The binder covers a surface of a bacterial recombinase made up of an arginine-bearing helical stretch, neighbouring strands and the loop at the start of the chain. Positive charges lie there alongside polar and hydrophobic side chains.

Target sequence: MTFGNFKAPKNTDKYYWTRHSVGKMMQYGLSAQRAIRVIRSYQRIELGVAKNTVAVMQPVSVKTDKDGKKKWSQEIWVMYQSHKVRNSKSQILNLKQTSSSSPSVATDRLKNQLFSQNQLKIISVWRYPGVSPKNNPIPSEILEEVGDMI

The starting design is a helical minibinder of 92 residues: MYYEEYYSEEYQKQVEKHNKEVKEEYKDAIKQLKKEYSKEEVEKIVKIAKKVDLELIVDVIASFLTNDDDIDDILEQYPDETVKKFKRLLSQ

Predicted starting complex, target first:
Amino acid sequence: MTFGNFKAPKNTDKYYWTRHSVGKMMQYGLSAQRAIRVIRSYQRIELGVAKNTVAVMQPVSVKTDKDGKKKWSQEIWVMYQSHKVRNSKSQILNLKQTSSSSPSVATDRLKNQLFSQNQLKIISVWRYPGVSPKNNPIPSEILEEVGDMI
Amino acid sequence: MYYEEYYSEEYQKQVEKHNKEVKEEYKDAIKQLKKEYSKEEVEKIVKIAKKVDLELIVDVIASFLTNDDDIDDILEQYPDETVKKFKRLLSQ
């Protein structure tokens, strides 16, 4: 009631929302579903932010200029940690390569990977004015805010 | 007290910005949907969009365009009544 219409995100089997990330969502007016959409359909990913930590980005209000080049004036970023195997996609591709094989040990590992639950811990979210630089796209202010969490 | 009023006002400004972005995203999403879906399908979505949370419609269209079968993660963040209403309208 005292926080107006902000709807706190729900912790689920797939997403755990840190208190810091909820505060950032309130600061920037970002819904949980908006942040999840960035995670699901990012245009840019930054690996190696910290151990098991990545940051992903979706641009806002993309426009195409006369040369066909895409331009935007703001980005939405989400930083999260994965607590499961980070190479799940490549293991799924390896399943396709084993179509004529029947090794039970390899199949059990793939089944375990496909049915294991990965939970994403949402460390932070932010808006960036303009286009983030190619190198070191995460503002030092953000890195300082989350330093003890990652 | 003054801090609470200021904080609420700043939050409402951010909500307005978000809602404006959703409206722009909706317009772009419908434009893209028309490229891949029939007039009847698009027209049905437009009618539903008038009756439910517009952000939900943007999320649904994004899922259609990417063939993302995992939209349930997003739907879990909406009130159950909102999702139930959307599904009812879609089935009509």

All structures and binding outcomes here come from computational prediction, and none was measured. Each trial makes replacements in the incumbent, the best binder so far, and is judged against it.

Trial 1. What does Lys17Leu + Ile74Met do to the starting design?

Result: The modelled interaction gets weaker. In helix 1, leucine removes a positive charge near target Arg127 but loses most of lysine's packing there. In helix 4, methionine keeps the contact with target Ile36 and adds Gln33. Binder Glu24 also loses its hydrogen bond to target Ser61, so the losses may outweigh the charge relief.

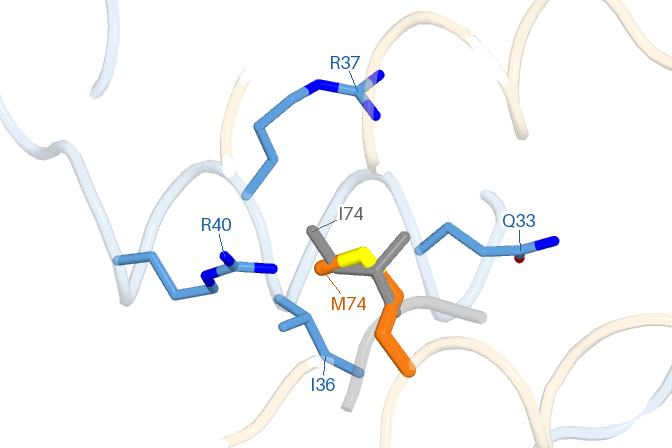
Ile74Met, with the old side chain in gray, the new one in orange, and target Gln33, Ile36, Arg37 and Arg40 in blue. These views use one predicted model apiece and draw its polar contacts as dashes; the text counts only contacts that most of the models share.

Trial 2. How does Asp73His + Ile74Ala + Tyr78Phe fare?

Result: It is predicted to be very harmful, and the binder cannot be placed reliably. Binder Asp73 had formed salt bridges with target Lys14 and Arg40, while positions 74 and 78 rested against target Ile36 and Gln33. Losing both charge and hydrophobic bulk is a plausible cause.

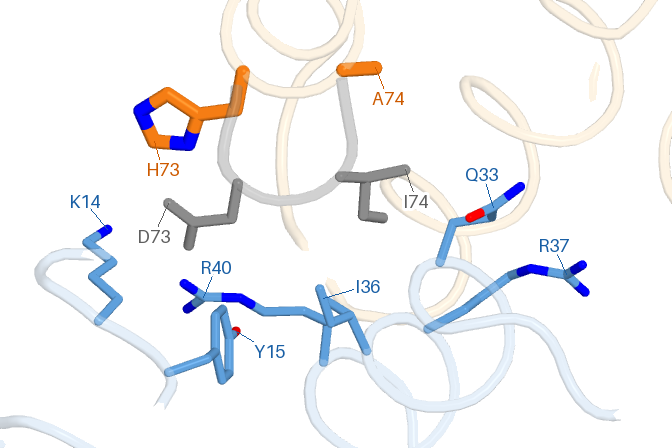
Asp73His and Ile74Ala, overlaid on the incumbent's pose, with target Lys14, Ile36 and Arg40.

Trial 3. What follows from Glu21Gln + Glu25Gly in helix 1?

Result: The modelled interface deteriorates sharply, leaving no dependable arrangement. The binder gives up the acids that paired with target Arg127 (from position 21) and Arg34 and Arg37 (from 25). Glycine may also loosen the helix.

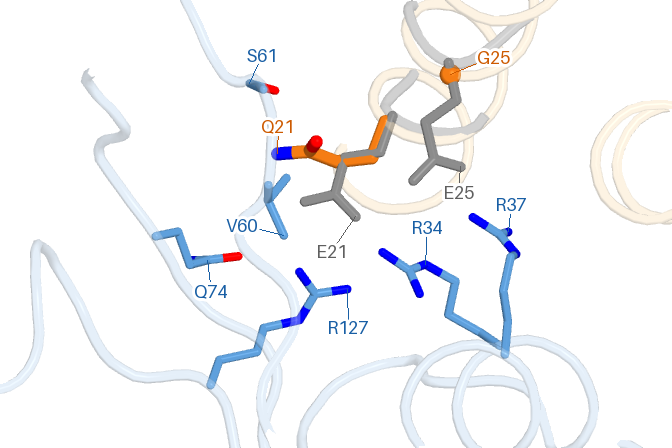
Glu21Gln and Glu25Gly, overlaid on the incumbent's pose, with target Arg34, Arg37 and Arg127.

Trial 4. What about Val58Asn + Ile74Val + Gln77Leu?

Result: This set is predicted to impair binding severely, and its contacts are uncertain. Binder Gln77 had hydrogen-bonded to the backbone of target Lys10, which a leucine side chain cannot do. Valine offers target Ile36 less bulk, while position 58 had only grazed target Arg37.

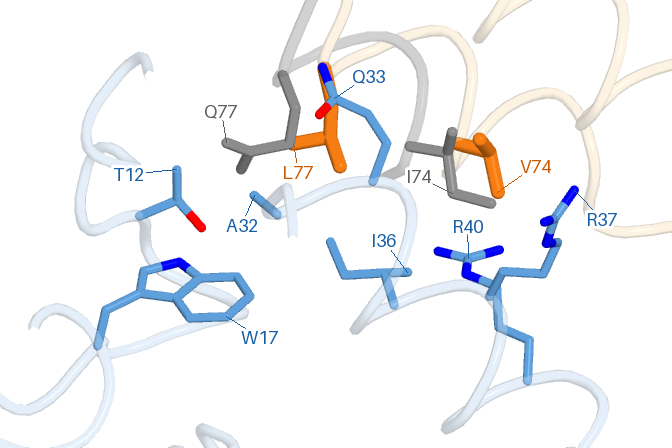
Gln77Leu and Ile74Val with target Ala32, Gln33 and Ile36.

Trial 5. How does Glu21Phe + Glu55Asn + Pro79Asp compare?

Result: The modelled interaction gets much weaker, with no trustworthy placement. Phenylalanine cannot keep the salt bridge to target Arg127, and asparagine in helix 3 may be too short for glutamate's hydrogen bonds to target Ser31 and Gln33. The binder's loop proline had made little contact.

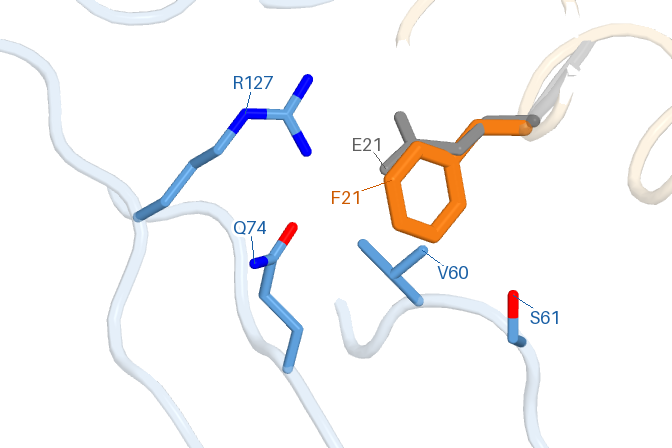
Glu21Phe, overlaid on the incumbent's pose, with target Val60 and Arg127.

Trial 6. What is the effect of Asp73Tyr + Tyr78Asn?

Result: The pair is predicted to be very harmful, and no clear binding mode emerges. As in trial 2, the binder loses the acid facing target Lys14 and Arg40. It also loses the ring that lay against target Gln33, so either change could be responsible.

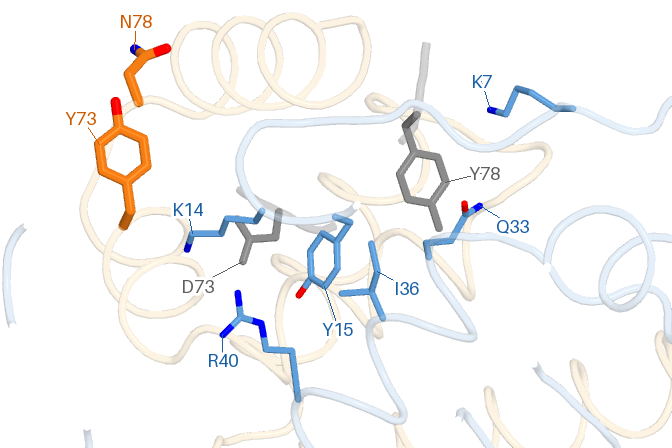
Asp73Tyr and Tyr78Asn, overlaid on the incumbent's pose, with target Lys14, Gln33 and Arg40.

Trial 7. Where does Asp59Gln + Asp73Glu + Gln77Glu lead?

Result: The modelled interface deteriorates greatly, and the binder's position becomes uncertain. Glutamine at 59 cannot form aspartate's salt bridge with target Arg37. Position 73 stays acidic but lengthens, and 77 brings a charge to where glutamine met the target's nonpolar Ala32 and Ile36. The placement of acids seems to matter, since net charge is unchanged.

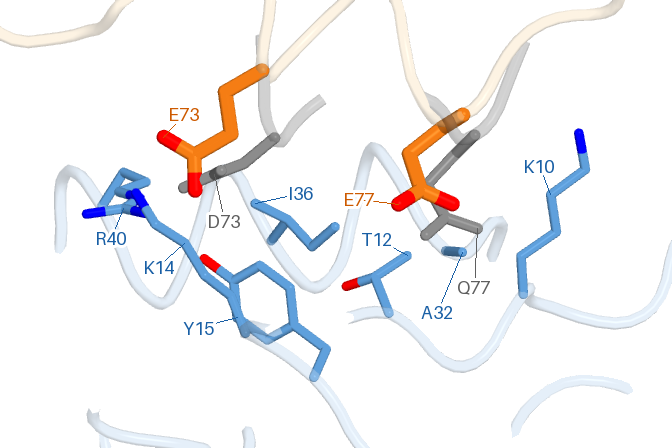
Gln77Glu and Asp73Glu, overlaid on the incumbent's pose, with target Lys10, Lys14, Ile36 and Arg40.

Trial 8. What happens with Glu24Asp + Val58Ser?

Result: It is predicted to be harmless but brings no gain, so the incumbent stays. The shorter acid loses the hydrogen bond to target Ser61, and serine loses a faint contact with target Arg37. These contacts appear dispensable, although binder Asp68 now meets target Arg40 and may compensate.

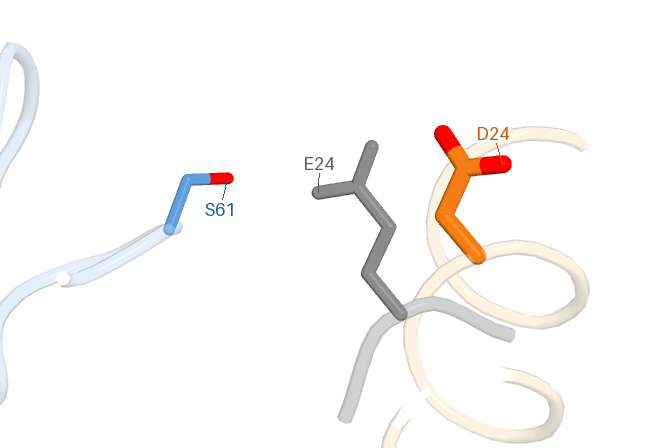
Glu24Asp with target Ser61.

Trial 9. How does the binder respond to Glu21Asp + Gln77Arg?

Result: The modelled interaction gets far weaker. Aspartate keeps the salt bridge with target Arg127, but arginine loses the hydrogen bond to target Lys10 and sits near target Arg40. Repulsion may explain why the binder shifts, losing packing from positions 73 and 74 onto target Lys14 and Ile36.

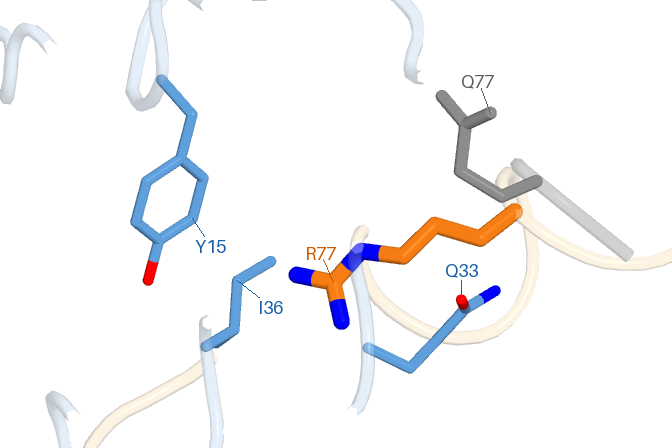
Gln77Arg with target Tyr15, Gln33 and Ile36, the old binder overlaid on the new pose.

Trial 10. What comes of Glu21Thr + Tyr78Met?

Result: These replacements are predicted to impair binding greatly. Threonine still touches target Val60 but has no charge to pair with target Arg127, and methionine only brushes target Gln33, where tyrosine had packed. New hydrogen bonds from binder His18 to target Gly29 and Arg127 apparently do not make up the difference.

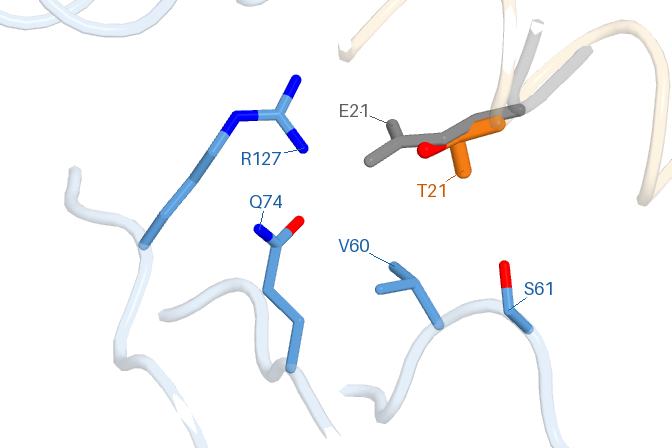
Glu21Thr with target Val60 and Arg127.

Trial 11. What does Glu24Asn + Glu55Val + Glu76Lys do?

Result: It is predicted to be very harmful, with no reliable fit to the target. The glutamates had contacted target Ser61, Ser31 and Gln33, and Thr12, respectively. Valine's side chain cannot hydrogen-bond, and trading three acids for two neutral residues and a lysine probably suits this basic surface poorly.

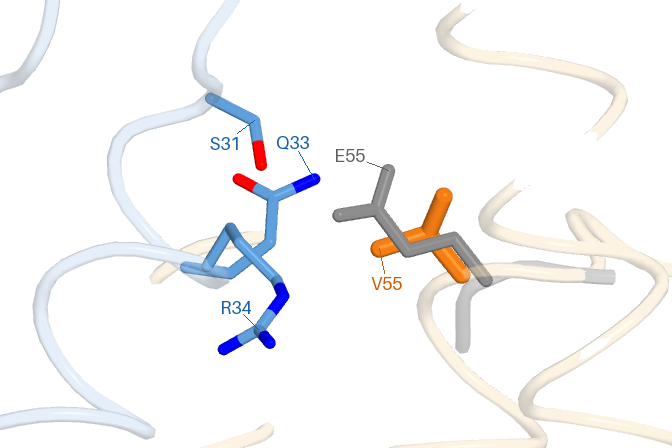
Glu55Val, overlaid on the incumbent's pose, with target Ser31, Gln33 and Arg34.

Trial 12. How does Ala49Gly + Gln77Tyr fare?

Result: The modelled interface improves greatly, and this design replaces the start as the incumbent. Tyrosine keeps glutamine's hydrogen bond to the backbone of target Lys10 and its packing against Ala32 and Ile36. It adds hydrogen bonds to target Thr12, Trp17 and, through its own backbone, Gln33, and nestles against target Pro9 and Tyr15. A ring tipped with a hydroxyl seems well matched to this partly polar pocket. Binder position 49, in helix 2, has no lasting target contact before or after, though neither replacement is tested alone.

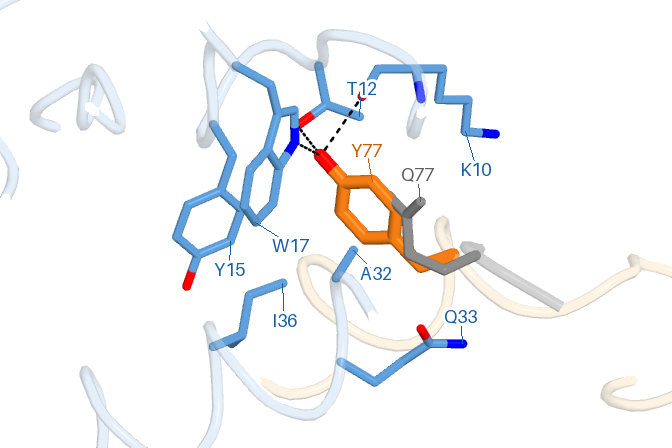
Gln77Tyr with target Lys10, Thr12, Tyr15, Trp17 and Ile36.

Trial 13. What follows from Tyr11Thr + Glu25Gln + Asp72Trp?

Result: The modelled interaction gets much weaker. Binder Tyr11 had lain against target Met1, Gly4, Asn5 and Phe6, whereas threonine merely grazes target Met26 in a shifted complex. At 25, a hydrogen bond to target Arg37 replaces the salt bridges. Tryptophan's new contact with target Leu93 seems too little compensation.

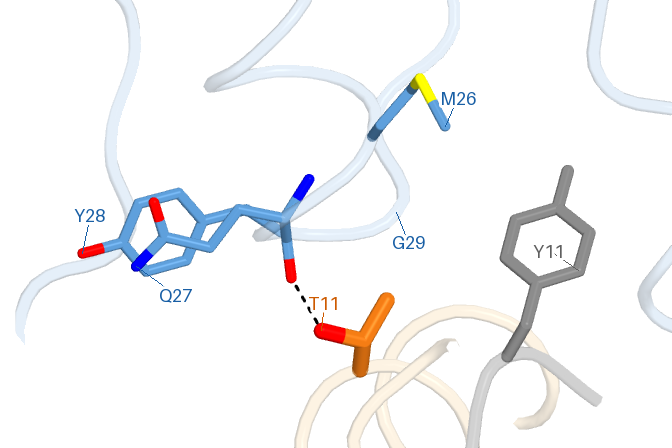
Tyr11Thr with target Met26 through Gly29, the old binder overlaid on the new pose.

Trial 14. What about Gln12Arg + Val15Ile + Tyr77Gln?

Result: The modelled interface deteriorates sharply. The binder shifts, with arginine settling against target Phe3 and position 15 moving from the target's first residues to its Gly4 and Phe6. Glutamine lacks tyrosine's bonds to target Thr12 and Trp17. Since binder Gly49 remains, this supports a role for tyrosine in trial 12, though the helix 1 changes cloud the comparison.

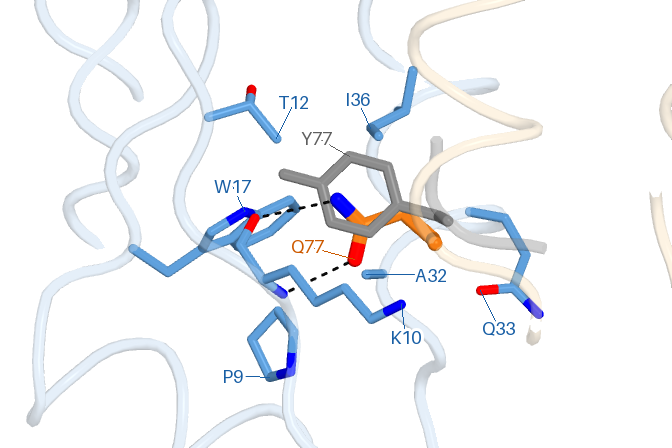
Tyr77Gln with target Lys10, Thr12, Trp17 and Ile36.

Trial 15. How does Gln12Phe + Glu25Phe + Ile71Met compare?

Result: It is predicted to impair binding severely, leaving the complex ill defined. Binder positions 12 and 71 had only light contacts, so the likeliest cost is the loss of the acid that paired with target Arg34 and Arg37.

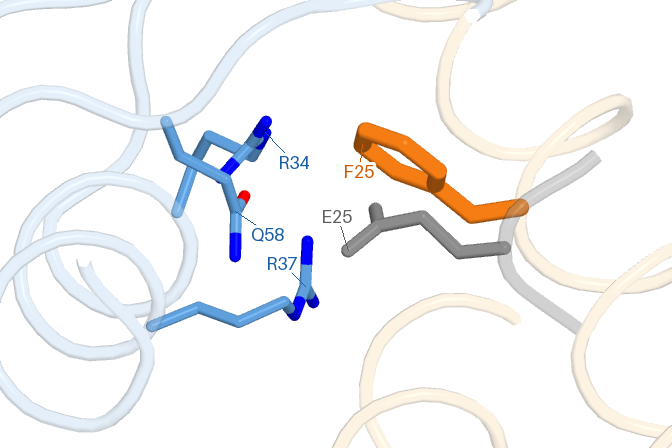
Glu25Phe with target Arg34, Arg37 and Gln58.

Trial 16. What is the effect of Glu25Ile + Asp59Ser?

Result: The pair is predicted to be very harmful, and no convincing placement is found. Both binder acids had formed salt bridges with target Arg37, and neither new side chain can balance that charge.

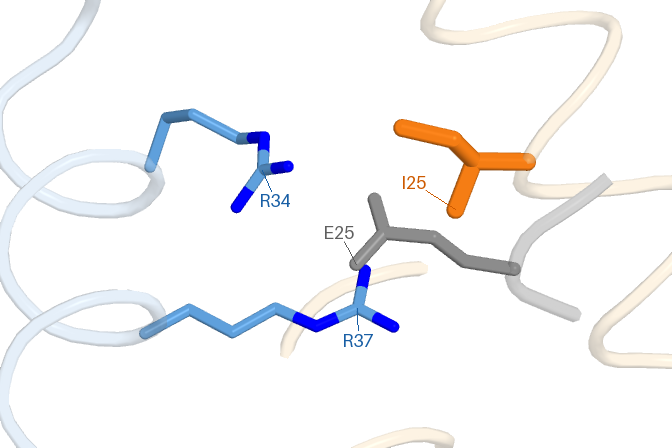
Glu25Ile with target Arg34 and Arg37.

Trial 17. What happens with Glu4Tyr + Ala62Val + Leu90Gln?

Result: The set is predicted to be helpful and is carried forward. Valine in helix 3 lightly touches target Arg37 and Ser41, where alanine had no lasting contact, while positions 4 and 90 stay off the interface. Binder Gln14 gains a hydrogen bond to the backbone of target Met26, but packing against target Thr2 and Phe3 is lost. The contacts do not clearly explain the gain.

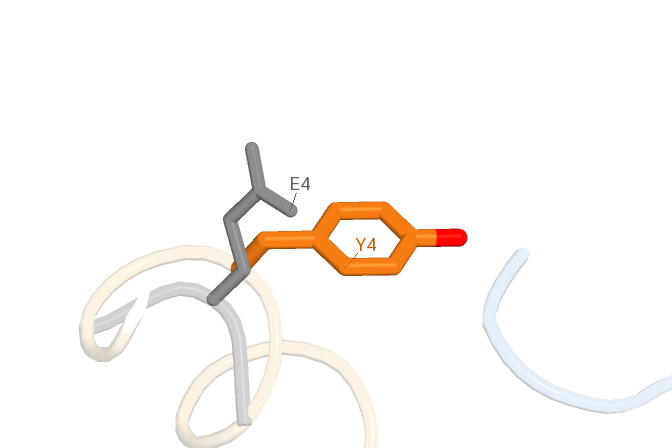
Glu4Tyr, with no target residue near enough to be drawn.

The best design overall comes from trial 17 and carries Glu4Tyr + Ala49Gly + Ala62Val + Gln77Tyr + Leu90Gln. Its interface is modelled with confidence, and it is predicted to bind far better than the start.

Final sequence: MYYYEYYSEEYQKQVEKHNKEVKEEYKDAIKQLKKEYSKEEVEKIVKIGKKVDLELIVDVIVSFLTNDDDIDDILEYYPDETVKKFKRLQSQ

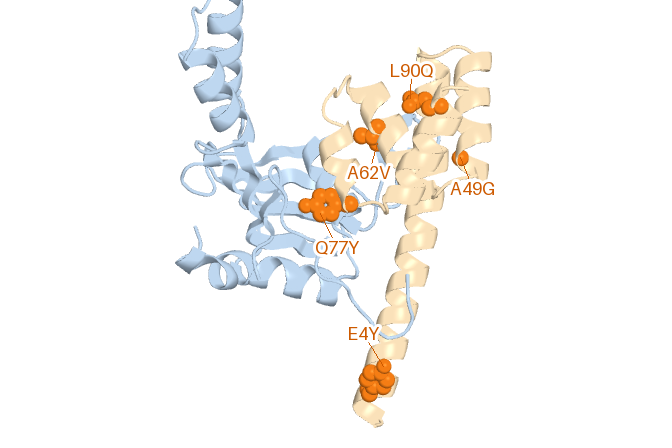
The final complex, with the target in pale blue, the binder in pale orange and side chains that differ from the start as orange spheres.

Against this target, the predictions favor well-placed acids: binder Glu21 facing target Arg127, binder Glu25 facing target Arg34 and Arg37, and binder Glu55 and Asp59 also pairing with that Arg37. In the final design, binder Asp68 pairs with target Arg40, and binder Asp73 rests against target Lys14.

They also favor tyrosine at binder position 77, where it packs and hydrogen-bonds among target Lys10, Thr12, Tyr15 and Trp17. Beside it, the binder's bulky Ile74 and Tyr78 cover target Ile36 and Gln33. In helix 1, the aromatic Tyr11 meets target Asn5 and Phe6, and the binder's polar Gln14 bonds to the target backbone.

Because replacements always came in groups, these preferences are inferences. Binder positions 24 and 58 appear to tolerate some change. The predictions disfavor neutralizing the acids that face the target's basic residues, removing the rings at 11 or 78, and putting leucine or a charged side chain at 77.